Fitting a nanobody to the surface of ApaG

This site on the protein ApaG poses a problem of mixed chemistry. Its strands expose hydrophobic side chains among polar and charged ones, and the neighboring loops carry several acids. A binder has to cover the greasy surface while compensating the polar groups that it takes away from water. None of these binders has been made or tested, so every structure and outcome is a prediction.

The target sequence is: MRRRRGSDSAAYEARTRDIVVRVFPTYAAEESSPEQGLYLWSYTVEIENHGEETVTLIARRWTITDGFNRVNEVEGSGVVGEQPELKPREAFRYVSNCPLPTPSGAMRGSYQMVTDAGDLFDVAIPEFSLHLPGAAMKLN

The starting nanobody is: QVQLVESGGGLVQAGGSLRLSCAASGFTVSEYFMAWYRQAPGKEREWVAAIIIDGGRPKYADSVKGRFTISRDNAKNTVYLQMNSLKPEDTAVYYCYVYADREYWGQGTQVTVSA

The two are predicted to dock like this:
């Protein structure tokens, strides 16, 4: 699971079976309060069904790591109050938020899906980084 | 702690009816995807019916459409499977399923349909 090569956008992508998940994180400066230890990101998720079966997203699981390597896990039914059904070639897009106590971190996870034939499977969410705008990533 | 307790299985003659119950605790049945699966001896587990939170609209495997009805009673925190016009090929262990913080399965209830 990795960032797309040759793009300067913050698009992150993963494919499981015929399901493609893309994530677009954006720092929400106007909703953040760094002096109070609040750094907020908005992230847009696009989920595309390139298969021939209808799938339903039934649950989500997130692993969130902050800049001190503290790990938070979040699970829940559906996304944004819905359990979206994606017919062949359909897509679903939603926006959600991630608050951190640090100016950097990472998120990864999975969606739990079911086909109309009752086949249960997990769909990977690509790991993506949360950083302030213009900050250089230190790789050392 | 999430628990699922199935009941209502038994022996029934072909053409008869049974109602399975799945009493749930540790979560609210109306807020999660819930389903019934079944497994006959020597066969893979197969989906039977499901109910989702959006609109509560049920879905059914083709083999049971028109004969089985999934429903829920939010006051009793219970999901039901009404099985009518039972056939010998419906003989199986029936499992209740929920996806909450992870997947959970009940221990199953045996349904046996005699010719």
């Amino acid at each position: 699971m990795r960032r797309r090569r040759g793009s300067d956008s913050a698009a992150y992508e993963a494919r499981t079976r015929d399901i493609v998940v893309r994530v677009f994180p954006t720092y929400a400066a106007e909703e953040s309060s760094p002096e109070q230890g609040l750094y907020l990101w908005s992230y847009t998720v696009e989920i595309e069904n390139h298969g021939e079966e209808t799938v339903t997203l039934i649950a989500r699981r997130w692993t969130i790591t902050d800049g001190f390597n503290r790990v938070n896990e979040v699970e829940g039914s559906g996304v944004v109050g819905e359990q979206p059904e994606l017919k062949p070639r359909e897509a679903f897009r939603y926006v959600s938020n991630c608050p951190l106590p640090t100016p950097s971190g990472a998120m990864r996870g999975s969606y739990q899906m079911v086909t109309d034939a009752g086949d249960l499977f997990d769909v990977a969410i690509p790991e993506f980084s949360l950083h302030l705008p213009g900050a250089a990533m230190k790789l050392n | 702690q999430v628990q699922l307790v199935e009941s209502g299985g038994g022996l029934v003659q072909a053409g008869g009816s049974l109602r399975l119950s799945c009493a749930a605790s540790g979560f609210t049945v109306s807020e999660y995807f819930m389903a019934w699966y079944r497994q006959a001896p020597g066969k893979e587990r197969e989906w039977v019916a499901a109910i989702i939170i959006d609109g509560g609209r049920p879905k059914y495997a083709d083999s049971v459409k028109g004969r089985f009805t999934i429903s829920r009673d939010n006051a009793k925190n219970t999901v039901y499977l009404q099985m009518n016009s039972l056939k010998p090929e419906d003989t199986a262990v029936y499992y209740c399923y929920v996806y909450a913080d992870r997947e959970y399965w009940g221990q199953g209830t045996q349904v046996t349909v005699s010719a």

Numbering runs sequentially along each chain and follows no antibody scheme. Each candidate makes swaps in the parent sequence, the best binder so far, and is compared with it.

At the start, the binder's CDR1 and CDR3 loops meet the target's strands, while CDR2 reaches its loops. The framework also takes part: binder Trp47 rests on target Asp116, Ala117 and Gly118, and binder Tyr37 hydrogen-bonds to the backbone of that glycine.

Problem. Binder Glu103, in CDR3, only grazes target Leu120. Does Glu103Asp compromise recognition of the target?

Solution. No, predicted recognition is essentially unaffected, and the parent sequence stays. The shorter acid has no lasting target contact, which suggests that the original touch contributes little.

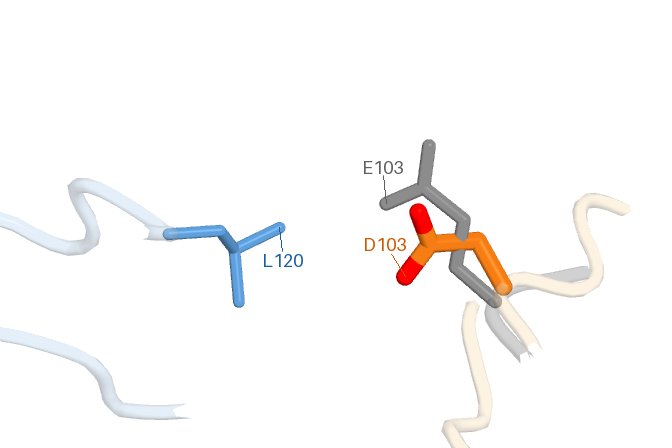
Glu103Asp beside target Leu120, with the old side chain in gray, the new one in orange and the target residue in blue. In every panel, a dashed line is a polar contact in that particular model; the text counts only contacts that most of the models share.

Problem. Binder Tyr32 in CDR1 rests on target Ser77, and binder Tyr97 in CDR3 on target Leu120. Binder Tyr99 covers target Ile58, Ala59 and Gln112 and hydrogen-bonds to target Arg61 and Gln112. Claim: Tyr32Thr/Tyr97Met/Tyr99Met is a better binder than the parent sequence. Agree or disagree?

Solution. Disagree; it is predicted to bind far worse and has no reliable placement on the target. Losing flat rings and the hydrogen bonds of Tyr99 is a plausible cause, but no single swap can be blamed.

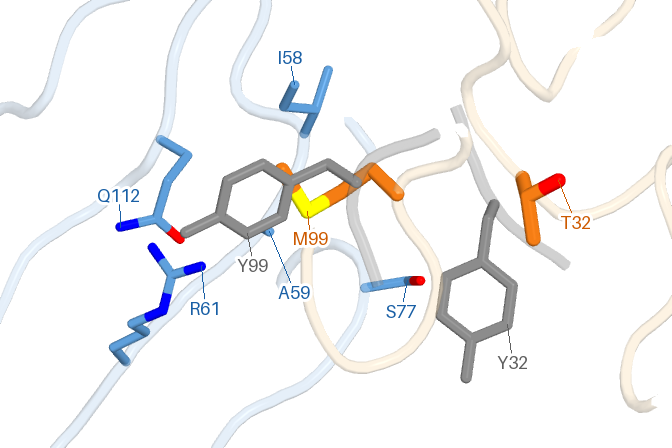
Tyr99Met and Tyr32Thr with target Ile58, Ala59, Arg61, Ser77 and Gln112.

Problem. Binder Tyr32 touches target Ser77, binder Phe33 covers target Ile58 and Val114, and binder Lys59 in CDR2 forms salt bridges with target Glu85 and Asp116. Is Tyr32Ser/Phe33Gln/Lys59Asn expected to keep, gain or lose binding?

Solution. It is likely to lose binding by a wide margin. No trustworthy complex emerges, perhaps because the candidate gives up hydrophobic cover and charge pairing at once.

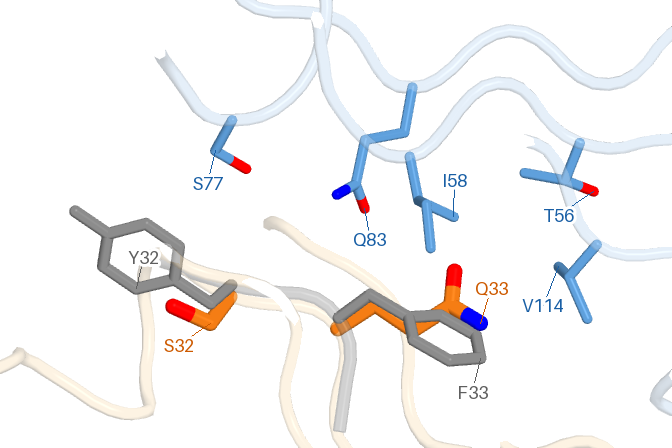
Phe33Gln and Tyr32Ser, laid onto the parent sequence's pose, with target Thr56, Ile58, Ser77, Gln83 and Val114.

Problem. Binder Arg102, in CDR3, makes glancing contact with target Arg61. Does Arg102Gly compromise recognition?

Solution. No, computed recognition is about the same, and the swap is not adopted. Glycine keeps the faint contact, while binder Asp101 now lies near the like charge of target Glu75. The arginine side chain appears dispensable.

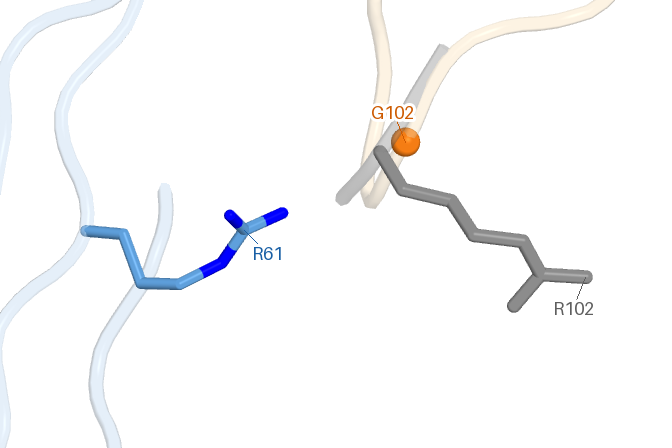
Arg102Gly beside target Arg61.

Problem. Binder Ile53, in CDR2, lies against target Gln83 and makes a backbone hydrogen bond to it. Binder Lys59 pairs with target Glu85 and Asp116, and binder Tyr99 engages target Ile58, Ala59, Arg61 and Gln112. Claim: Ile53Thr/Lys59His/Tyr99Leu improves on the parent sequence. Agree or disagree?

Solution. Disagree; modelled binding is far worse, with no dependable arrangement of the two proteins. Histidine is mostly uncharged at neutral pH, leucine lacks a hydroxyl, and threonine offers less hydrophobic surface. Any of these could contribute.

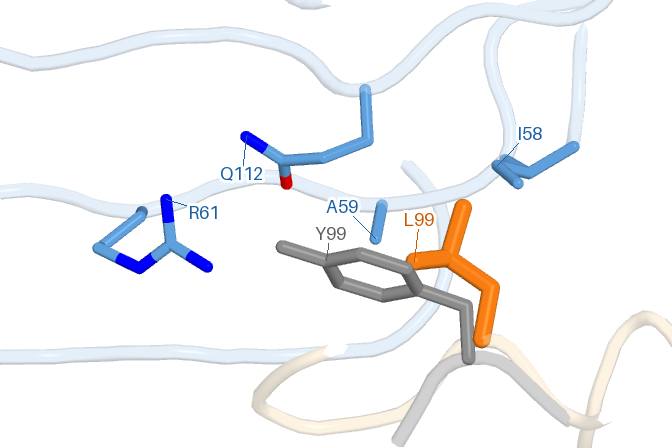
Tyr99Leu, laid onto the parent sequence's pose, with target Ile58, Ala59, Arg61 and Gln112.

Problem. Now binder Ile53, the partner of target Gln83, changes alone. I would be grateful to learn whether Ile53Leu is expected to keep, gain or lose binding.

Solution. It is likely to lose a great deal, and its position on the target becomes uncertain. Leucine matches isoleucine in size but branches one carbon farther from the backbone. Side-chain shape may therefore matter to this loop, although the contacts do not explain so large a loss.

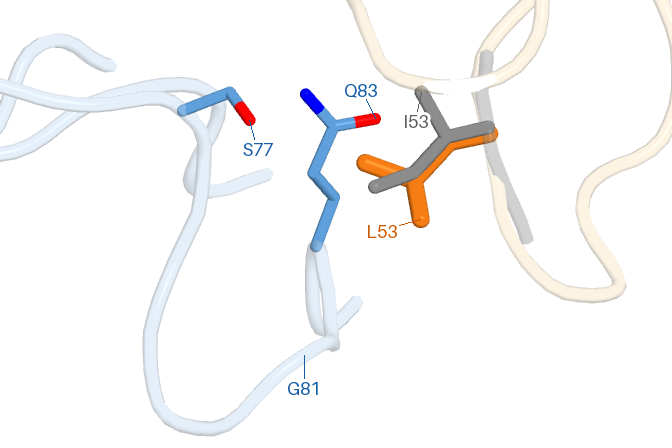
Ile53Leu with target Ser77, Gly81 and Gln83.

Problem. Binder Ile52, in CDR2, brushes target Gln83, and binder Asp101, in CDR3, just reaches target Arg61 and Glu75. Does Ile52Ser/Asp101Lys compromise recognition?

Solution. Yes, predicted recognition is severely compromised, and no contacts can be assigned with confidence. Serine removes hydrophobic bulk, and lysine might be repelled by target Arg61 even if target Glu75 attracts it. The two effects cannot be separated here.

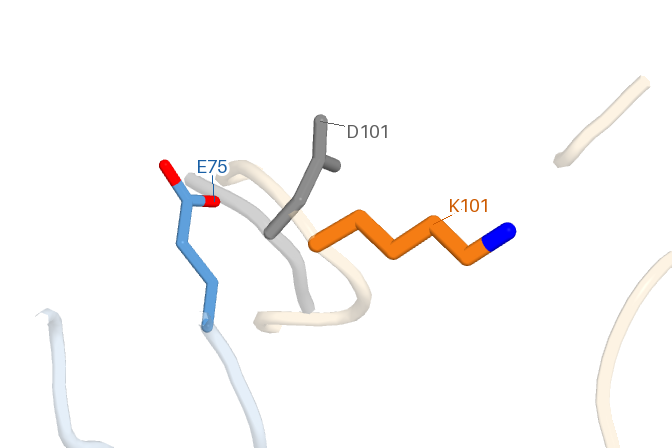
Asp101Lys beside target Glu75.

Problem. Binder Phe33 sits on target Ile58 and Val114, while binder Asp54, in CDR2, scarcely meets target Gln83. Claim: Phe33Tyr/Asp54Tyr is a better binder than the parent sequence, which is still the starting nanobody. Agree or disagree?

Solution. Agree, it is predicted to bind better, and it becomes the parent sequence. Tyr33 keeps the same hydrophobic partners, and Tyr54 spreads over target Gly81, Glu82 and Gln83. Binder Tyr37 and Ile52 settle against target Gly118 and Gln83 respectively, while binder Tyr32 loosens from target Ser77. A ring covering the target loop is a plausible source of the gain, though the swaps arrive together.

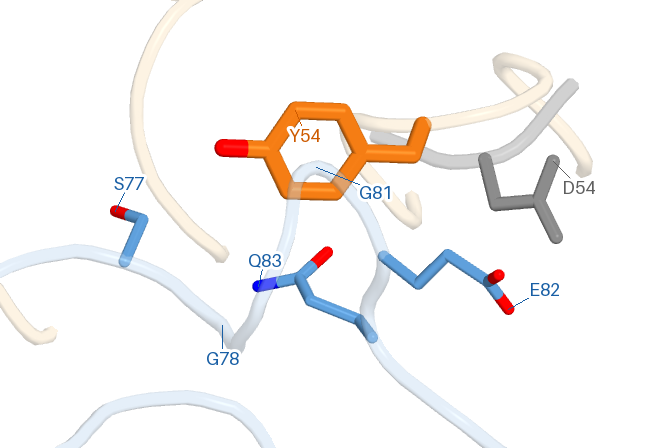
Asp54Tyr with target Ser77, Gly78, Gly81, Glu82 and Gln83.

Problem. Binder Tyr54 now lies across target Gly81, Glu82 and Gln83. Should we expect Tyr54Thr to keep, gain or lose binding?

Solution. It is likely to lose binding, so tyrosine stays. Threonine hydrogen-bonds to the backbone of target Gln83 but gives up the broad packing. Covering this loop seems to be worth more than that bond.

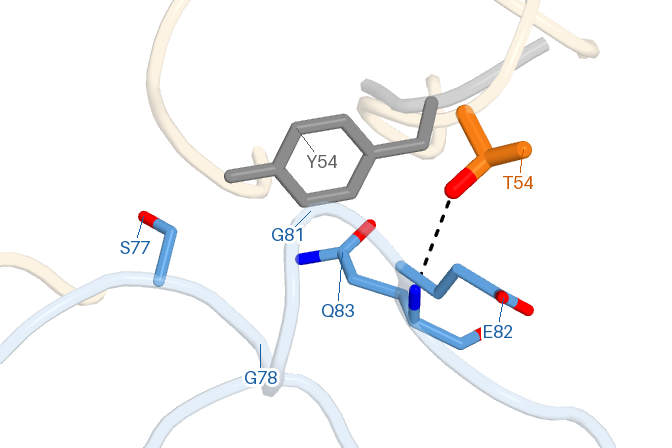
Tyr54Thr with target Ser77, Gly78, Gly81, Glu82 and Gln83.

Problem. Binder Ile53 holds target Gln83, and binder Lys59 bridges target Glu85 and Asp116. Does Ile53Leu/Lys59Ala compromise recognition?

Solution. Yes, computed recognition falls sharply, leaving no credible binding geometry. Alanine cannot form salt bridges, but Ile53Leu is very damaging alone in the starting nanobody, so the cost of removing the lysine remains unknown.

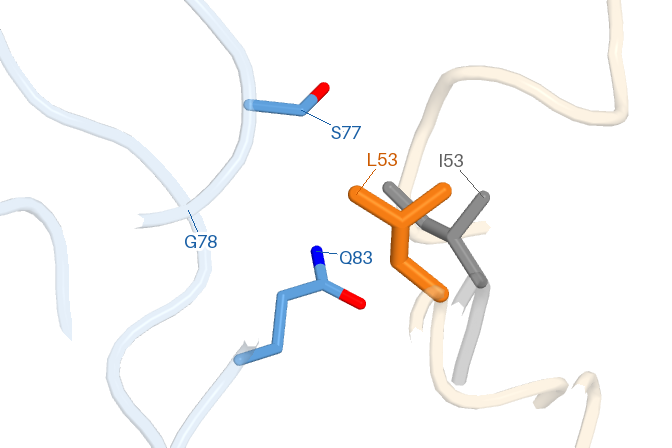
Ile53Leu, laid onto the parent sequence's pose, with target Ser77, Gly78 and Gln83.

Problem. Binder Glu31, in CDR1, makes a backbone hydrogen bond to target Ser77, and binder Asp101 now makes one to target Arg61. Binder Arg57, in CDR2, has no regular target partner. Claim: Glu31Gly/Arg57His/Asp101Glu binds better than the parent sequence. Agree or disagree?

Solution. Agree, modelled binding improves, and all three swaps are carried forward. Both backbone bonds persist, and His57 also lacks a partner. Elsewhere, binder Ile53 gains contact with target Glu82, while binder Tyr99 reaches target Leu120 and recovers its hydrogen bond to target Arg61. Binder Tyr54 loses its packing against target Gln83, as does binder Tyr97 against target Leu120. The swapped residues' own contacts do not explain the gain, which may reflect a small resettling of the loops.

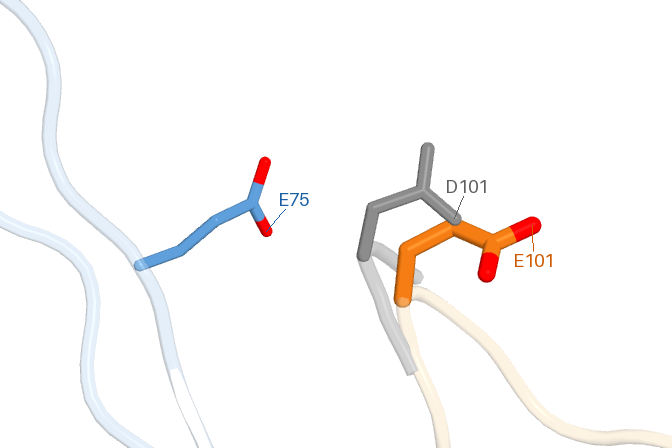
Asp101Glu beside target Glu75.

Problem. Binder Tyr32 now only skims target Ser77 and Gln83. Is Tyr32Asn expected to keep, gain or lose binding?

Solution. It is likely to lose binding heavily, with no convincing fit to the target. Such faint contacts cannot account for this. The ring may support the binder's own loops, an idea consistent with the poor predictions for the candidates containing Tyr32Thr and Tyr32Ser.

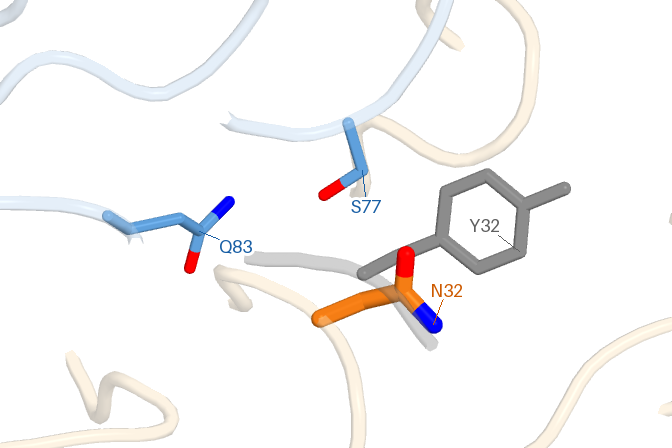
Tyr32Asn with target Ser77 and Gln83.

Problem. Binder Ile52 rests against target Gln83. Does Ile52Phe compromise recognition?

Solution. No, predicted recognition improves greatly, and this candidate becomes the parent sequence. Phe52 retains target Gln83 and also reaches target Thr56 and Ile58. The larger ring probably fills space between loop and strand, extending the hydrophobic cover that binder Tyr33 and Tyr99 give to target Ile58.

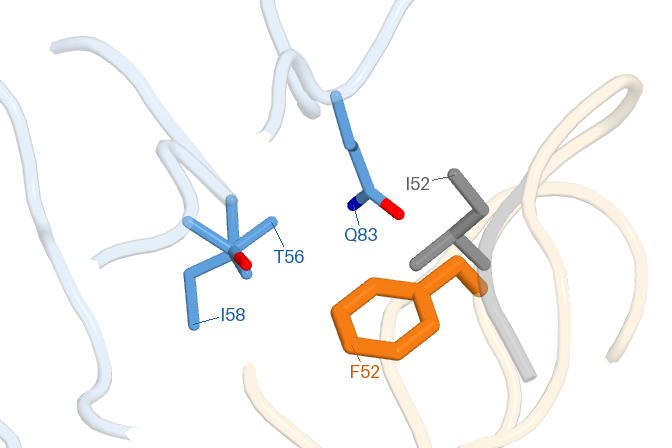
Ile52Phe with target Thr56, Ile58 and Gln83.

Problem. Binder Glu101 makes a backbone hydrogen bond to target Arg61 and lies against target Glu75. Claim: Glu101Asp is a better binder than the parent sequence. Agree or disagree?

Solution. Disagree; predicted binding is about equal, and glutamate stays. Aspartate keeps both contacts, presumably because a bond made through the backbone depends little on side-chain length.

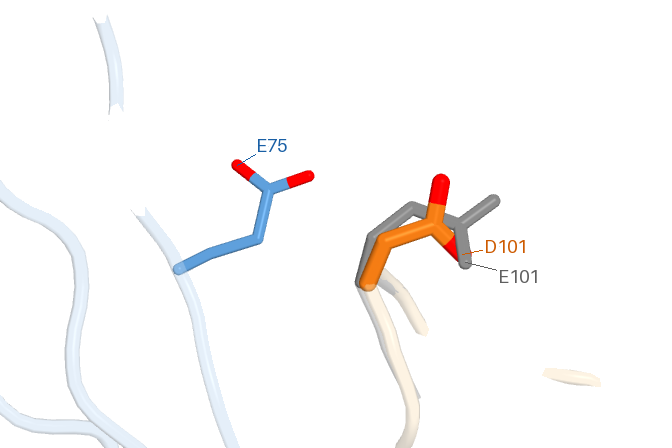
Glu101Asp beside target Glu75.

Problem. Binder Tyr33 covers target Ile58 and Val114. I would be grateful to learn whether Tyr33Val is expected to keep, gain or lose binding.

Solution. A large loss is likely, and the candidate cannot be placed reliably. Valine is hydrophobic but probably too short to span the patch that both phenylalanine and tyrosine cover.

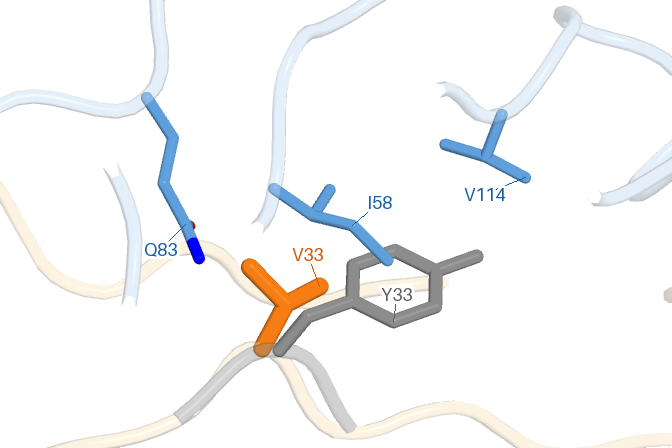
Tyr33Val, laid onto the parent sequence's pose, with target Ile58, Gln83 and Val114.

Problem. Binder Tyr99 contacts target Ile58, Ala59, Gln112 and Leu120 and hydrogen-bonds to target Arg61. Does Tyr99Trp compromise recognition?

Solution. Yes, modelled recognition is compromised. Tryptophan keeps target Ile58, Ala59 and Gln112 but loses the other two partners. Target Leu120 gains contact with binder Tyr97 and loses it with binder Glu103. Tyrosine's shape and hydroxyl apparently suit this partly polar spot better than a larger ring does.

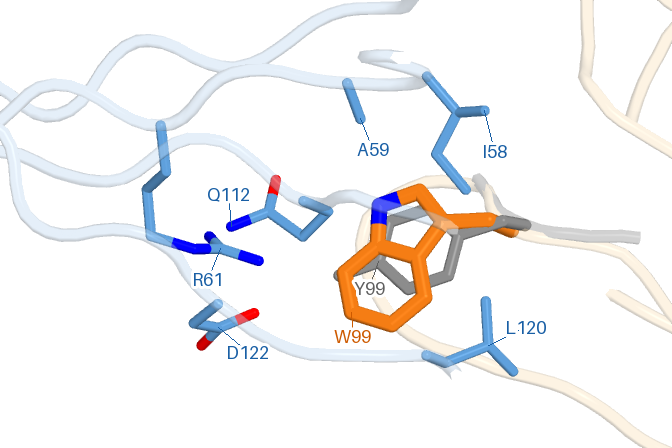
Tyr99Trp with target Ile58, Ala59, Arg61, Gln112, Leu120 and Asp122.

Problem. Binder Phe52 lies on target Thr56, Ile58 and Gln83. Claim: Phe52Asn improves on the parent sequence. Agree or disagree?

Solution. Disagree; it is predicted to bind far worse. Asn52 finds no stable target contact, and the binder shifts. Binder Gly31 loses its bond to target Ser77, and binder Ile53 loses its bond to target Gln83 and its contact with target Glu82. New contacts, from binder Tyr33 to target Gln83 and from binder Tyr97 to target Ile58 and Gln112, do not compensate. Hydrophobic bulk at position 52 seems to anchor the binder, which also fits the candidate containing Ile52Ser.

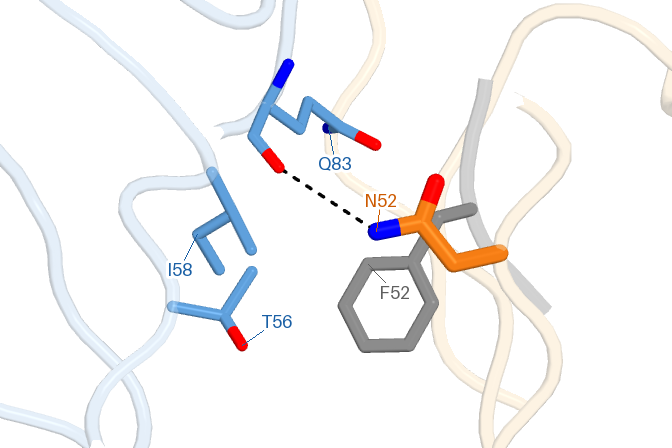
Phe52Asn with target Thr56, Ile58 and Gln83.

Problem. Binder His57 and Arg102 have no persistent target contacts, while binder Glu101 meets target Arg61 and Glu75. Is His57Arg/Glu101Asp/Arg102Gly expected to keep, gain or lose binding?

Solution. It is likely to keep it, and the parent sequence stands. Arg57 and Gly102 remain without partners, and Asp101 loses the bond to target Arg61 and only grazes target Glu75. These positions appear peripheral.

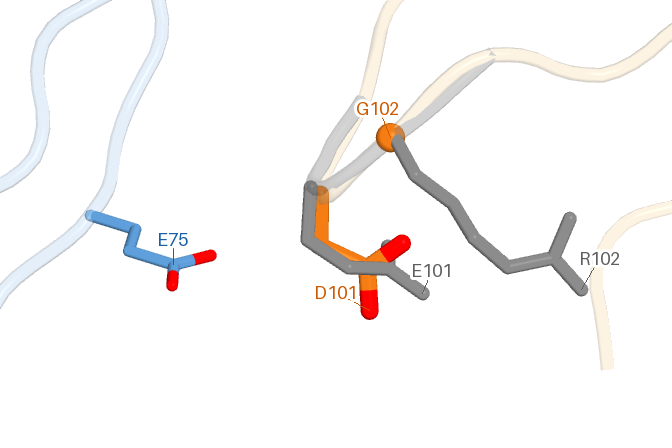
Glu101Asp and Arg102Gly with target Glu75.

The best design overall carries Glu31Gly/Phe33Tyr/Ile52Phe/Asp54Tyr/Arg57His/Asp101Glu. It is predicted to bind far better than the starting nanobody, and its interface is modelled with confidence.

Its sequence is: QVQLVESGGGLVQAGGSLRLSCAASGFTVSGYYMAWYRQAPGKEREWVAAIFIYGGHPKYADSVKGRFTISRDNAKNTVYLQMNSLKPEDTAVYYCYVYAEREYWGQGTQVTVSA

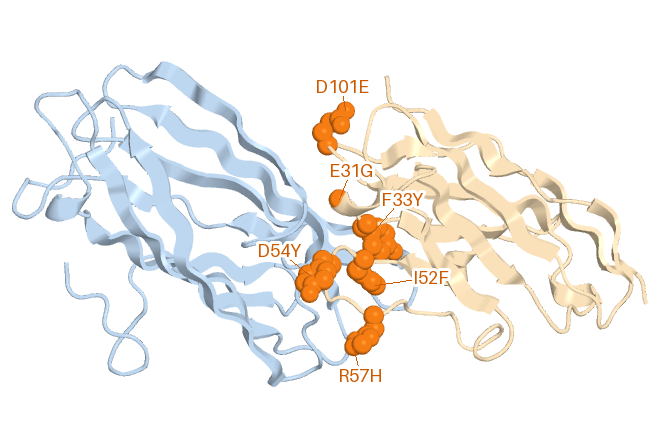
The final complex, with the target in pale blue, the binder in pale orange and the side chains that differ from the start as orange spheres.

For this target, the predictions favor aromatic side chains gathered around target Ile58: phenylalanine at binder position 52, tyrosine or phenylalanine at 33, and tyrosine at 99, where it can also bond to target Arg61. They favor isoleucine at binder position 53, against target Glu82 and Gln83. They also favor tyrosine at binder positions 32 and 54, although neither is among the final design's main contacts.

Around this core, binder Lys59 supplies a positive charge for target Glu85 and Asp116, and binder Tyr37 and Trp47 meet the stretch from target Asp116 to Gly118. These look worth keeping, though no candidate isolates their value. Binder Gly31 bonds to target Ser77 through its backbone. Binder position 101 accepts either acid, and positions 57, 102 and 103 tolerate the swaps tried.

The predictions disfavor small or polar replacements for the rings at binder positions 32, 33, 52 and 54. They also caution against swaps that merely look conservative, namely leucine at 53 and tryptophan at 99, where this surface appears to need a particular shape as well as the matching chemistry.